# Fitting a helical minibinder to a Pseudoalteromonas DUF7668 domain

This site mixes charged and nonpolar side chains across strands, loops and helices, so a binder has to bury greasy surface without stranding charges away from water. The target is a DUF7668 domain-containing protein from Pseudoalteromonas, and the binder has 71 residues. Every structure and outcome here is a model's prediction, not an experimental result.

Target sequence: MDAIKDIENEHPIASHWRPIIKRAVDAFSQNDFGLSTPIENIKPIPVDIALANKSYVSDYGEVLISLPEDTWETSCARWMGDYWQIIVDLFTENEGRSDLVLNGRVMVKNGNISLEIGLIYVP

Starting binder: SEEAAVREAERLLDEEGVTDPAIRRKAVKAAKRAARRGNADLLELVRRYKEYAELGGYPAAYAKRLFEEFR

Each variant is built on and compared with the best design so far, called the template. The starting binder cannot be placed reliably on the target.

## K26S+R37Y

Binder Lys26 and Arg37, both in helix 2, have no defined partners. Basically, K26S+R37Y pushes predicted binding downward. The variant has no reliable placement either, so contacts cannot say why. The template stays.

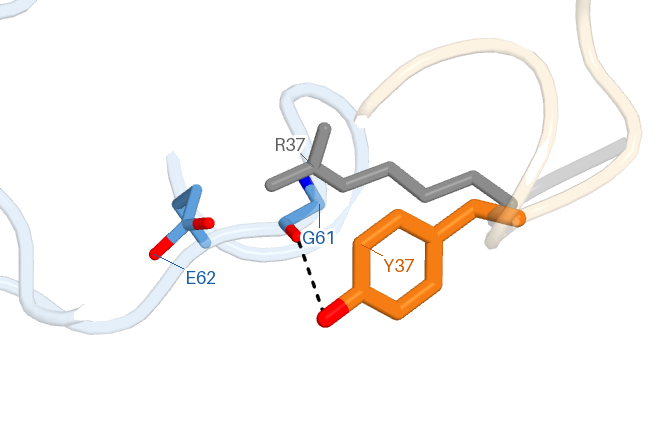
R37Y near target Gly61 and Glu62, with the old binder laid onto the new pose; in close-ups the old side chain is gray, the new one orange and target residues blue. Throughout, dashed lines are the polar contacts of just the one model drawn; the discussion ignores those that don't recur across predictions.

## R37Y+Y49F+R65E

These edits replace unassigned residues in binder helices 2, 3 and 4. In this binder, the trio reduces computed binding. Docking remains uncertain, no single edit can be blamed, and none is kept.

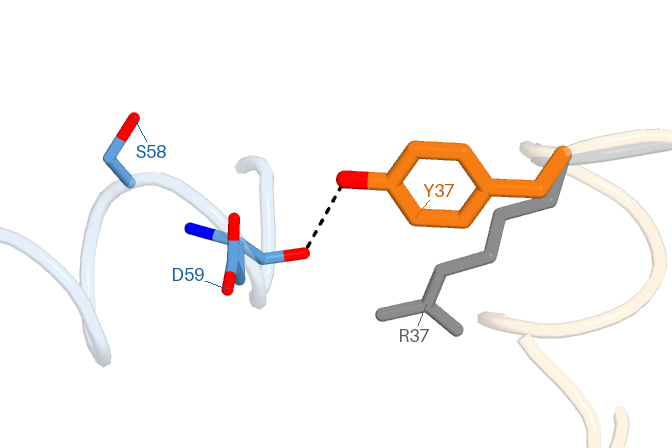
R37Y near target Ser58 and Asp59, with the old binder laid onto the new pose.

## Y52F

Binder Tyr52, in helix 3 and without a known partner, loses its hydroxyl. Here predicted binding holds about level. There is still no trustworthy interface, and the template is unchanged.

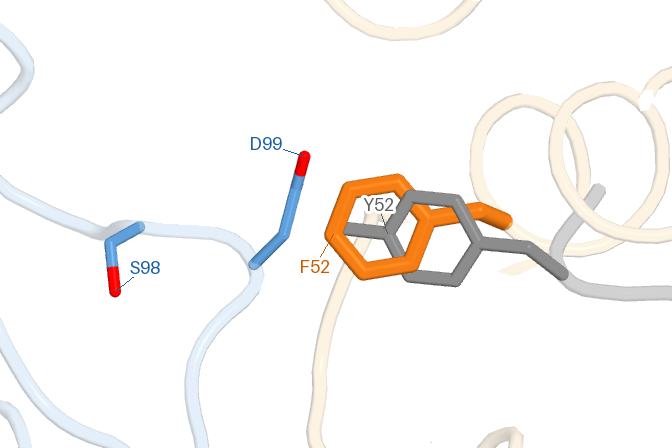
Y52F near target Ser98 and Asp99.

## K26F

Binder Lys26, still unassigned, becomes aromatic. The short version for K26F: worse binding is expected. The pose remains unresolved and offers no explanation, and the edit is dropped.

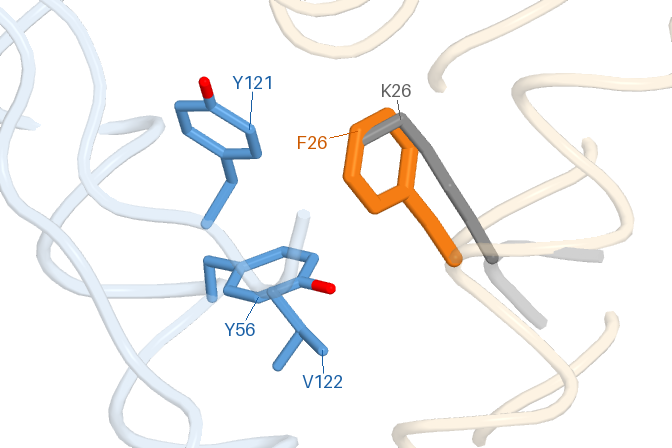
K26F near target Tyr56, Tyr121 and Val122, with the old binder laid onto the new pose.

## K64L

Binder Lys64, in helix 4 with no established contacts, trades its charge for a branched hydrocarbon. The calculation predicts essentially unchanged binding. Leucine does not settle the placement, and lysine stays.

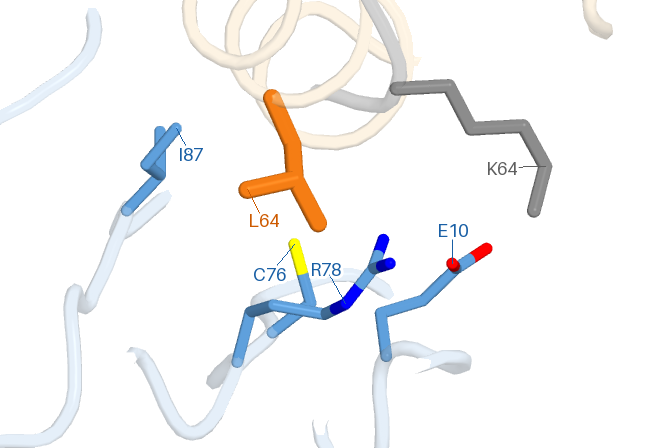
K64L near target Glu10, Cys76, Arg78 and Ile87.

## R33D

This reverses the charge of binder Arg33, another helix 2 residue without a defined partner. Basically, R33D lowers modelled binding. Extra negative charge may suit this acidic target poorly, though there is no dependable pose to check. Arginine stays.

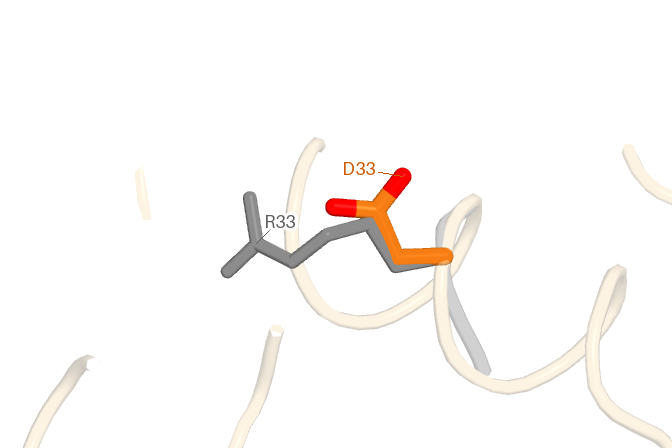
R33D, with the old binder laid onto the new pose and no target residue close enough to draw.

## A63R

Binder Ala63, in helix 4 with no assigned contacts, becomes long and basic. In this binder, A63R boosts predicted binding, and a credible pose emerges. Arg63 forms a salt bridge with target Asp89, hydrogen-bonds to the Thr74 backbone and lies against Ile87. Arginine probably anchors the helix by reaching over nonpolar surface to acceptors that alanine cannot engage. This becomes the template.

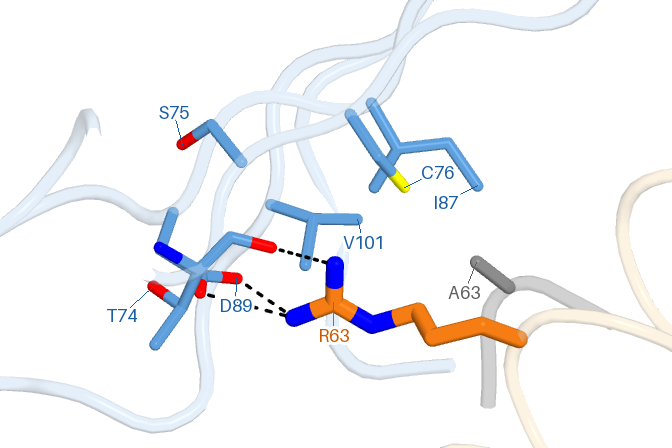
A63R near target Thr74, Ser75, Cys76, Ile87, Asp89 and Val101.

## R33N+K64E

In the template, binder Arg33 rests on target Tyr60, and binder Lys64 pairs with target Glu10. For this pair of edits, predicted binding worsens sharply. The pose dissolves. Glu64 would face a like charge, and asparagine may be too short at 33, but the effects cannot be separated. Neither edit is kept.

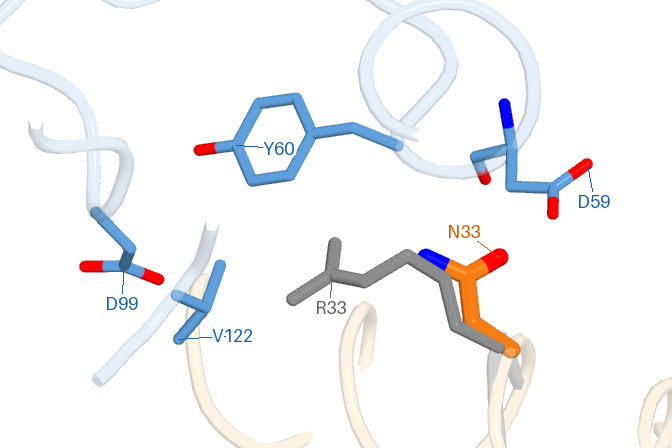
R33N near target Asp59, Tyr60, Asp99 and Val122, with the variant laid onto the earlier design's pose.

## R25K+K26F+Y52F

Binder Arg25, in helix 2, has no persistent contact. Lys26 pairs with target Asp99 and hydrogen-bonds to the Arg97 backbone, while binder Tyr52 only grazes target Pro123. The short version: much better binding is expected.

Phe26 now lies across target Glu95, Ser98 and Asp99, Phe52 covers Arg97 and Asp99, and Lys25 merely brushes Glu62. Nearby, binder Lys29 exchanges a salt bridge with target Glu62 for a hydrogen bond to the Tyr60 backbone. The rings plausibly cover the loop's backbone and aliphatic carbons, though no edit can take sole credit. Neither K26F nor Y52F helped the starting binder, so they may need each other, Lys25 or the Arg63 anchor. All three edits enter the template.

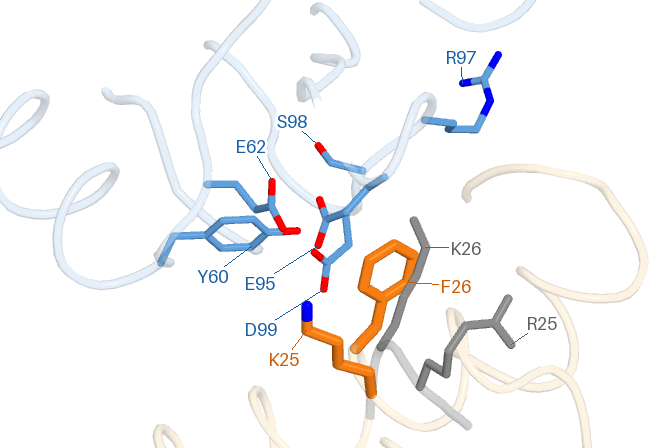
K26F and R25K near target Tyr60, Glu62, Glu95, Arg97, Ser98 and Asp99.

## F26E

Binder Phe26, which covers target Glu95, Ser98 and Asp99, becomes acidic. The calculation predicts far weaker binding. No reliable placement survives, probably because the edit both removes the ring and puts a carboxylate between two others. Phenylalanine stays.

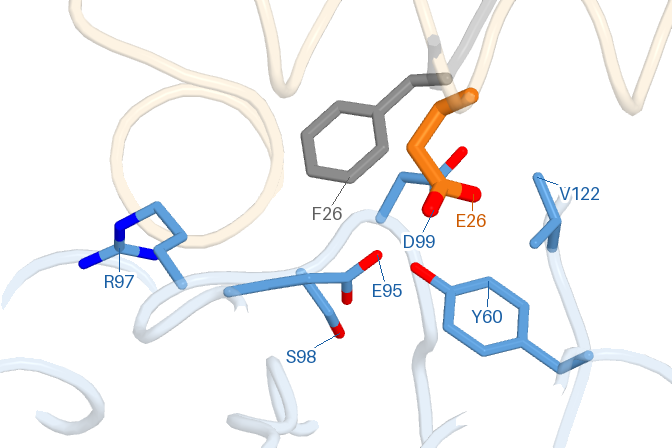
F26E near target Tyr60, Glu95, Arg97, Ser98, Asp99 and Val122, with the variant laid onto the earlier design's pose.

## A22K+L66Q+F70L

Binder Ala22, in helix 2, has no lasting contact. In helix 4, Leu66 sits on target Ile87 and Pro123, and Phe70 on Gln85, Ile87 and Asn103. Basically, these edits push predicted binding steeply downward.

Lys22 reaches the backbone of target Glu95 and Arg97, while Gln66 and Leu70 keep their predecessors' neighbours. Binder Tyr62 stops packing against target Pro123, and Phe52 and Lys64 also lose some packing. A polar amide on nonpolar surface is a suspect, but this variant alone cannot establish that. The template stands.

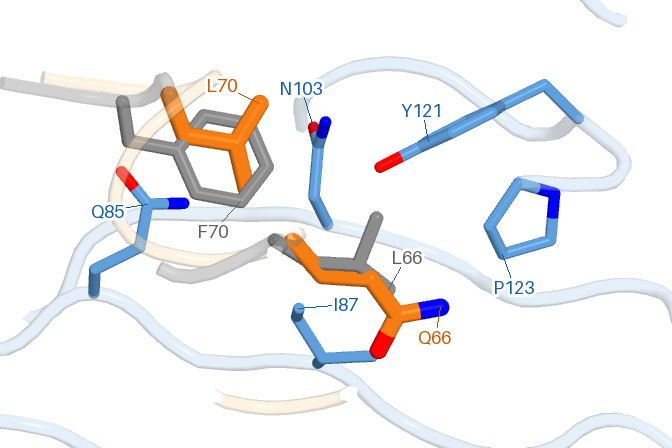
F70L and L66Q near target Gln85, Ile87, Asn103, Tyr121 and Pro123.

## F26H+Y58V+F67H

Binder Phe26 covers the target's Asp99 loop. Tyr58, in a binder loop, hydrogen-bonds to the Asp99 backbone and contacts Val101 and Pro123. Phe67, in helix 4, nestles among target Glu10, Cys76, Ala77, Arg78, Gln85 and Ile87. In this binder, the combination greatly reduces computed binding. The pose is lost, presumably because smaller or more polar side chains replace several well-packed rings at once. All three are discarded.

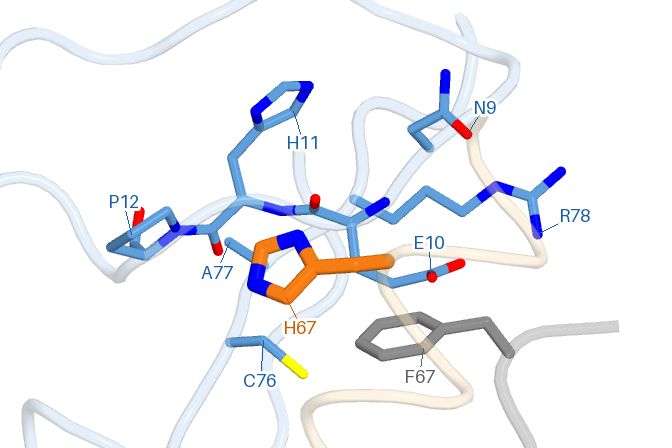
F67H near target Asn9, Glu10, His11, Pro12, Cys76, Ala77 and Arg78, with the variant laid onto the earlier design's pose.

## A60S+L66Q

Binder Ala60, in helix 4, has no regular partner, and Leu66 rests on target Ile87 and Pro123. Here predicted binding worsens greatly. Ser60 hydrogen-bonds to target Asp89 and the Thr74 backbone, and Gln66 to Tyr121, but the binder's salt bridges from Lys64 to Glu10 and from Glu68 to Arg78 disappear. The new hydrogen bonds may not repay those losses and the burial of polar groups. Neither edit is kept.

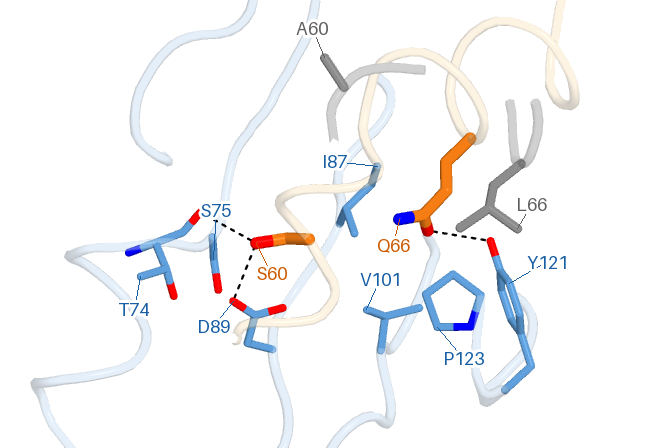
A60S and L66Q near target Thr74, Ser75, Ile87, Asp89, Val101, Tyr121 and Pro123, with the old binder laid onto the new pose.

## A22K+F70L

Binder Ala22 is again without a partner, and Phe70 contacts target Gln85, Ile87 and Asn103. The short version for A22K+F70L: better binding is expected. Lys22 lies along target Glu95 and hydrogen-bonds to its backbone and that of Arg97, while Leu70 keeps Gln85 and Ile87. The lysine may secure the loop, though leucine could contribute too. Both edits enter the template.

This variant differs from A22K+L66Q+F70L only by keeping Leu66, which pins that earlier drop on L66Q. Target Ile87 and Pro123 apparently want a nonpolar partner.

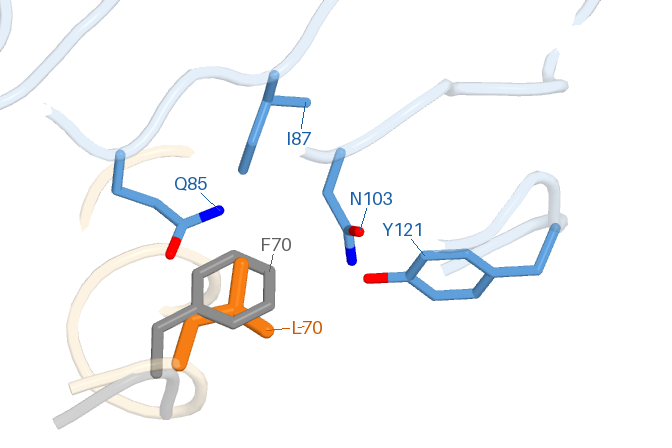
F70L near target Gln85, Ile87, Asn103 and Tyr121.

## F67I+E68R

Binder Phe67 now also reaches target Met80 and Ile86, and its helix 4 neighbour Glu68 pairs with target Arg78. The calculation predicts much weaker binding. The binder shifts, Ile67 loses target Ala77, Met80, Gln85 and Ile86, and Arg68 pairs with Glu10 instead. Binder Lys22, Phe52 and Gly56 also lose contacts with the target's Arg97 loop. Isoleucine probably underfills the site, although the charge reversal may share the blame. The template stays.

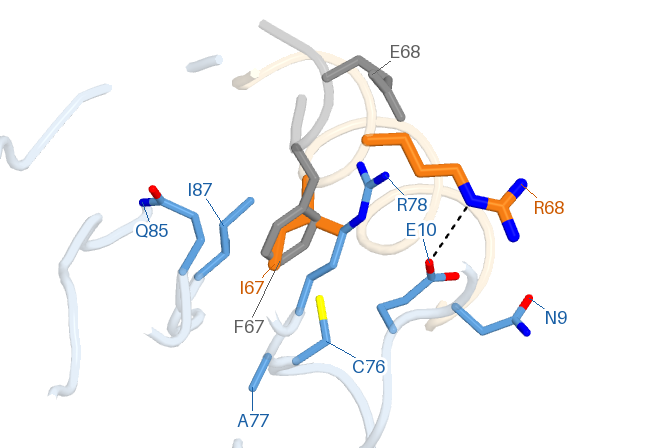
F67I and E68R near target Asn9, Glu10, Cys76, Ala77, Arg78, Gln85 and Ile87.

## F52G

Binder Phe52, lying on target Arg97 and Asp99, loses its side chain. Basically, F52G pushes modelled binding far downward. Glycine makes no sustained contact, and binder Gly56 and Tyr58 lose their hydrogen bonds to that loop, despite new contacts from Lys29 and Arg36. The ring seems to support this whole edge, and glycine may also loosen helix 3. Phenylalanine stays.

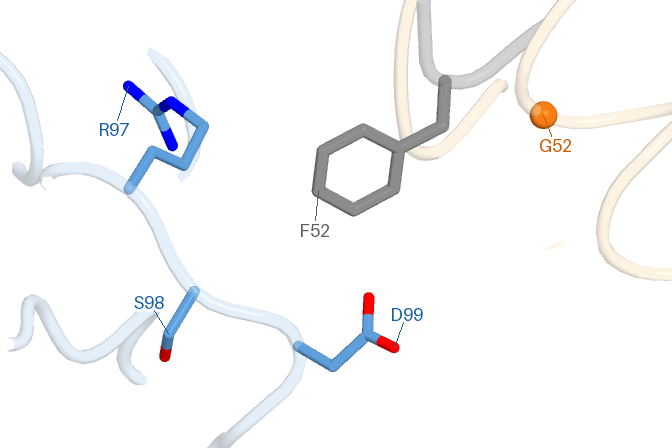
F52G near target Arg97, Ser98 and Asp99.

## What this target wants

The best design carries A22K+R25K+K26F+Y52F+A63R+F70L. It is predicted to bind far better than the start, with a well-defined interface.

Final binder: SEEAAVREAERLLDEEGVTDPKIRKFAVKAAKRAARRGNADLLELVRRYKEFAELGGYPAAYRKRLFEELR

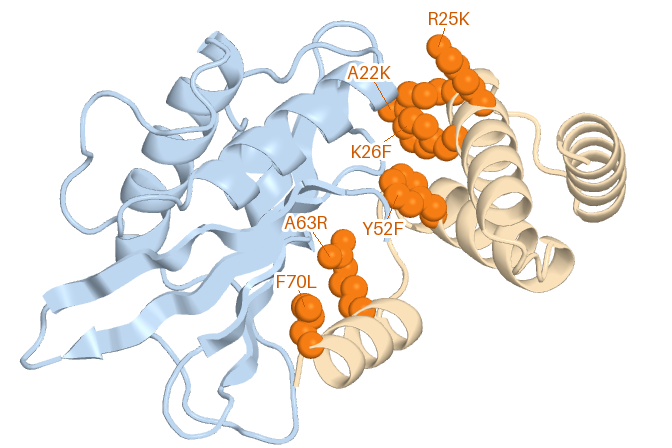
The final complex, with the target pale blue, the binder pale orange and side chains that differ from the start as orange spheres.

Along the target's Glu95 to Asp99 stretch, the predictions favor phenylalanines at binder positions 26 and 52. They are accompanied by Lys22 and Tyr58 bonding to the target backbone, and Tyr49 bonding to Asp99.

Over the target's strands, they favor nonpolar side chains on binder helix 4: leucine at 66 against Ile87 and Pro123, and a large ring at 67 between Cys76 and Ile87, with leucine accommodated at 70. Complementary charges surround this patch. Binder Arg63 meets target Asp89, the clearest single gain, while Lys64 meets Glu10 and Glu68 meets Arg78.

The predictions argue against an acid at 26, a polar amide at 66 and glycine at 52. Shrinking Phe67 or reversing the charges at 64 and 68 also looks risky, though these were tested only alongside other edits. Extra hydrogen bonds alone are a poor guide to predicted binding here.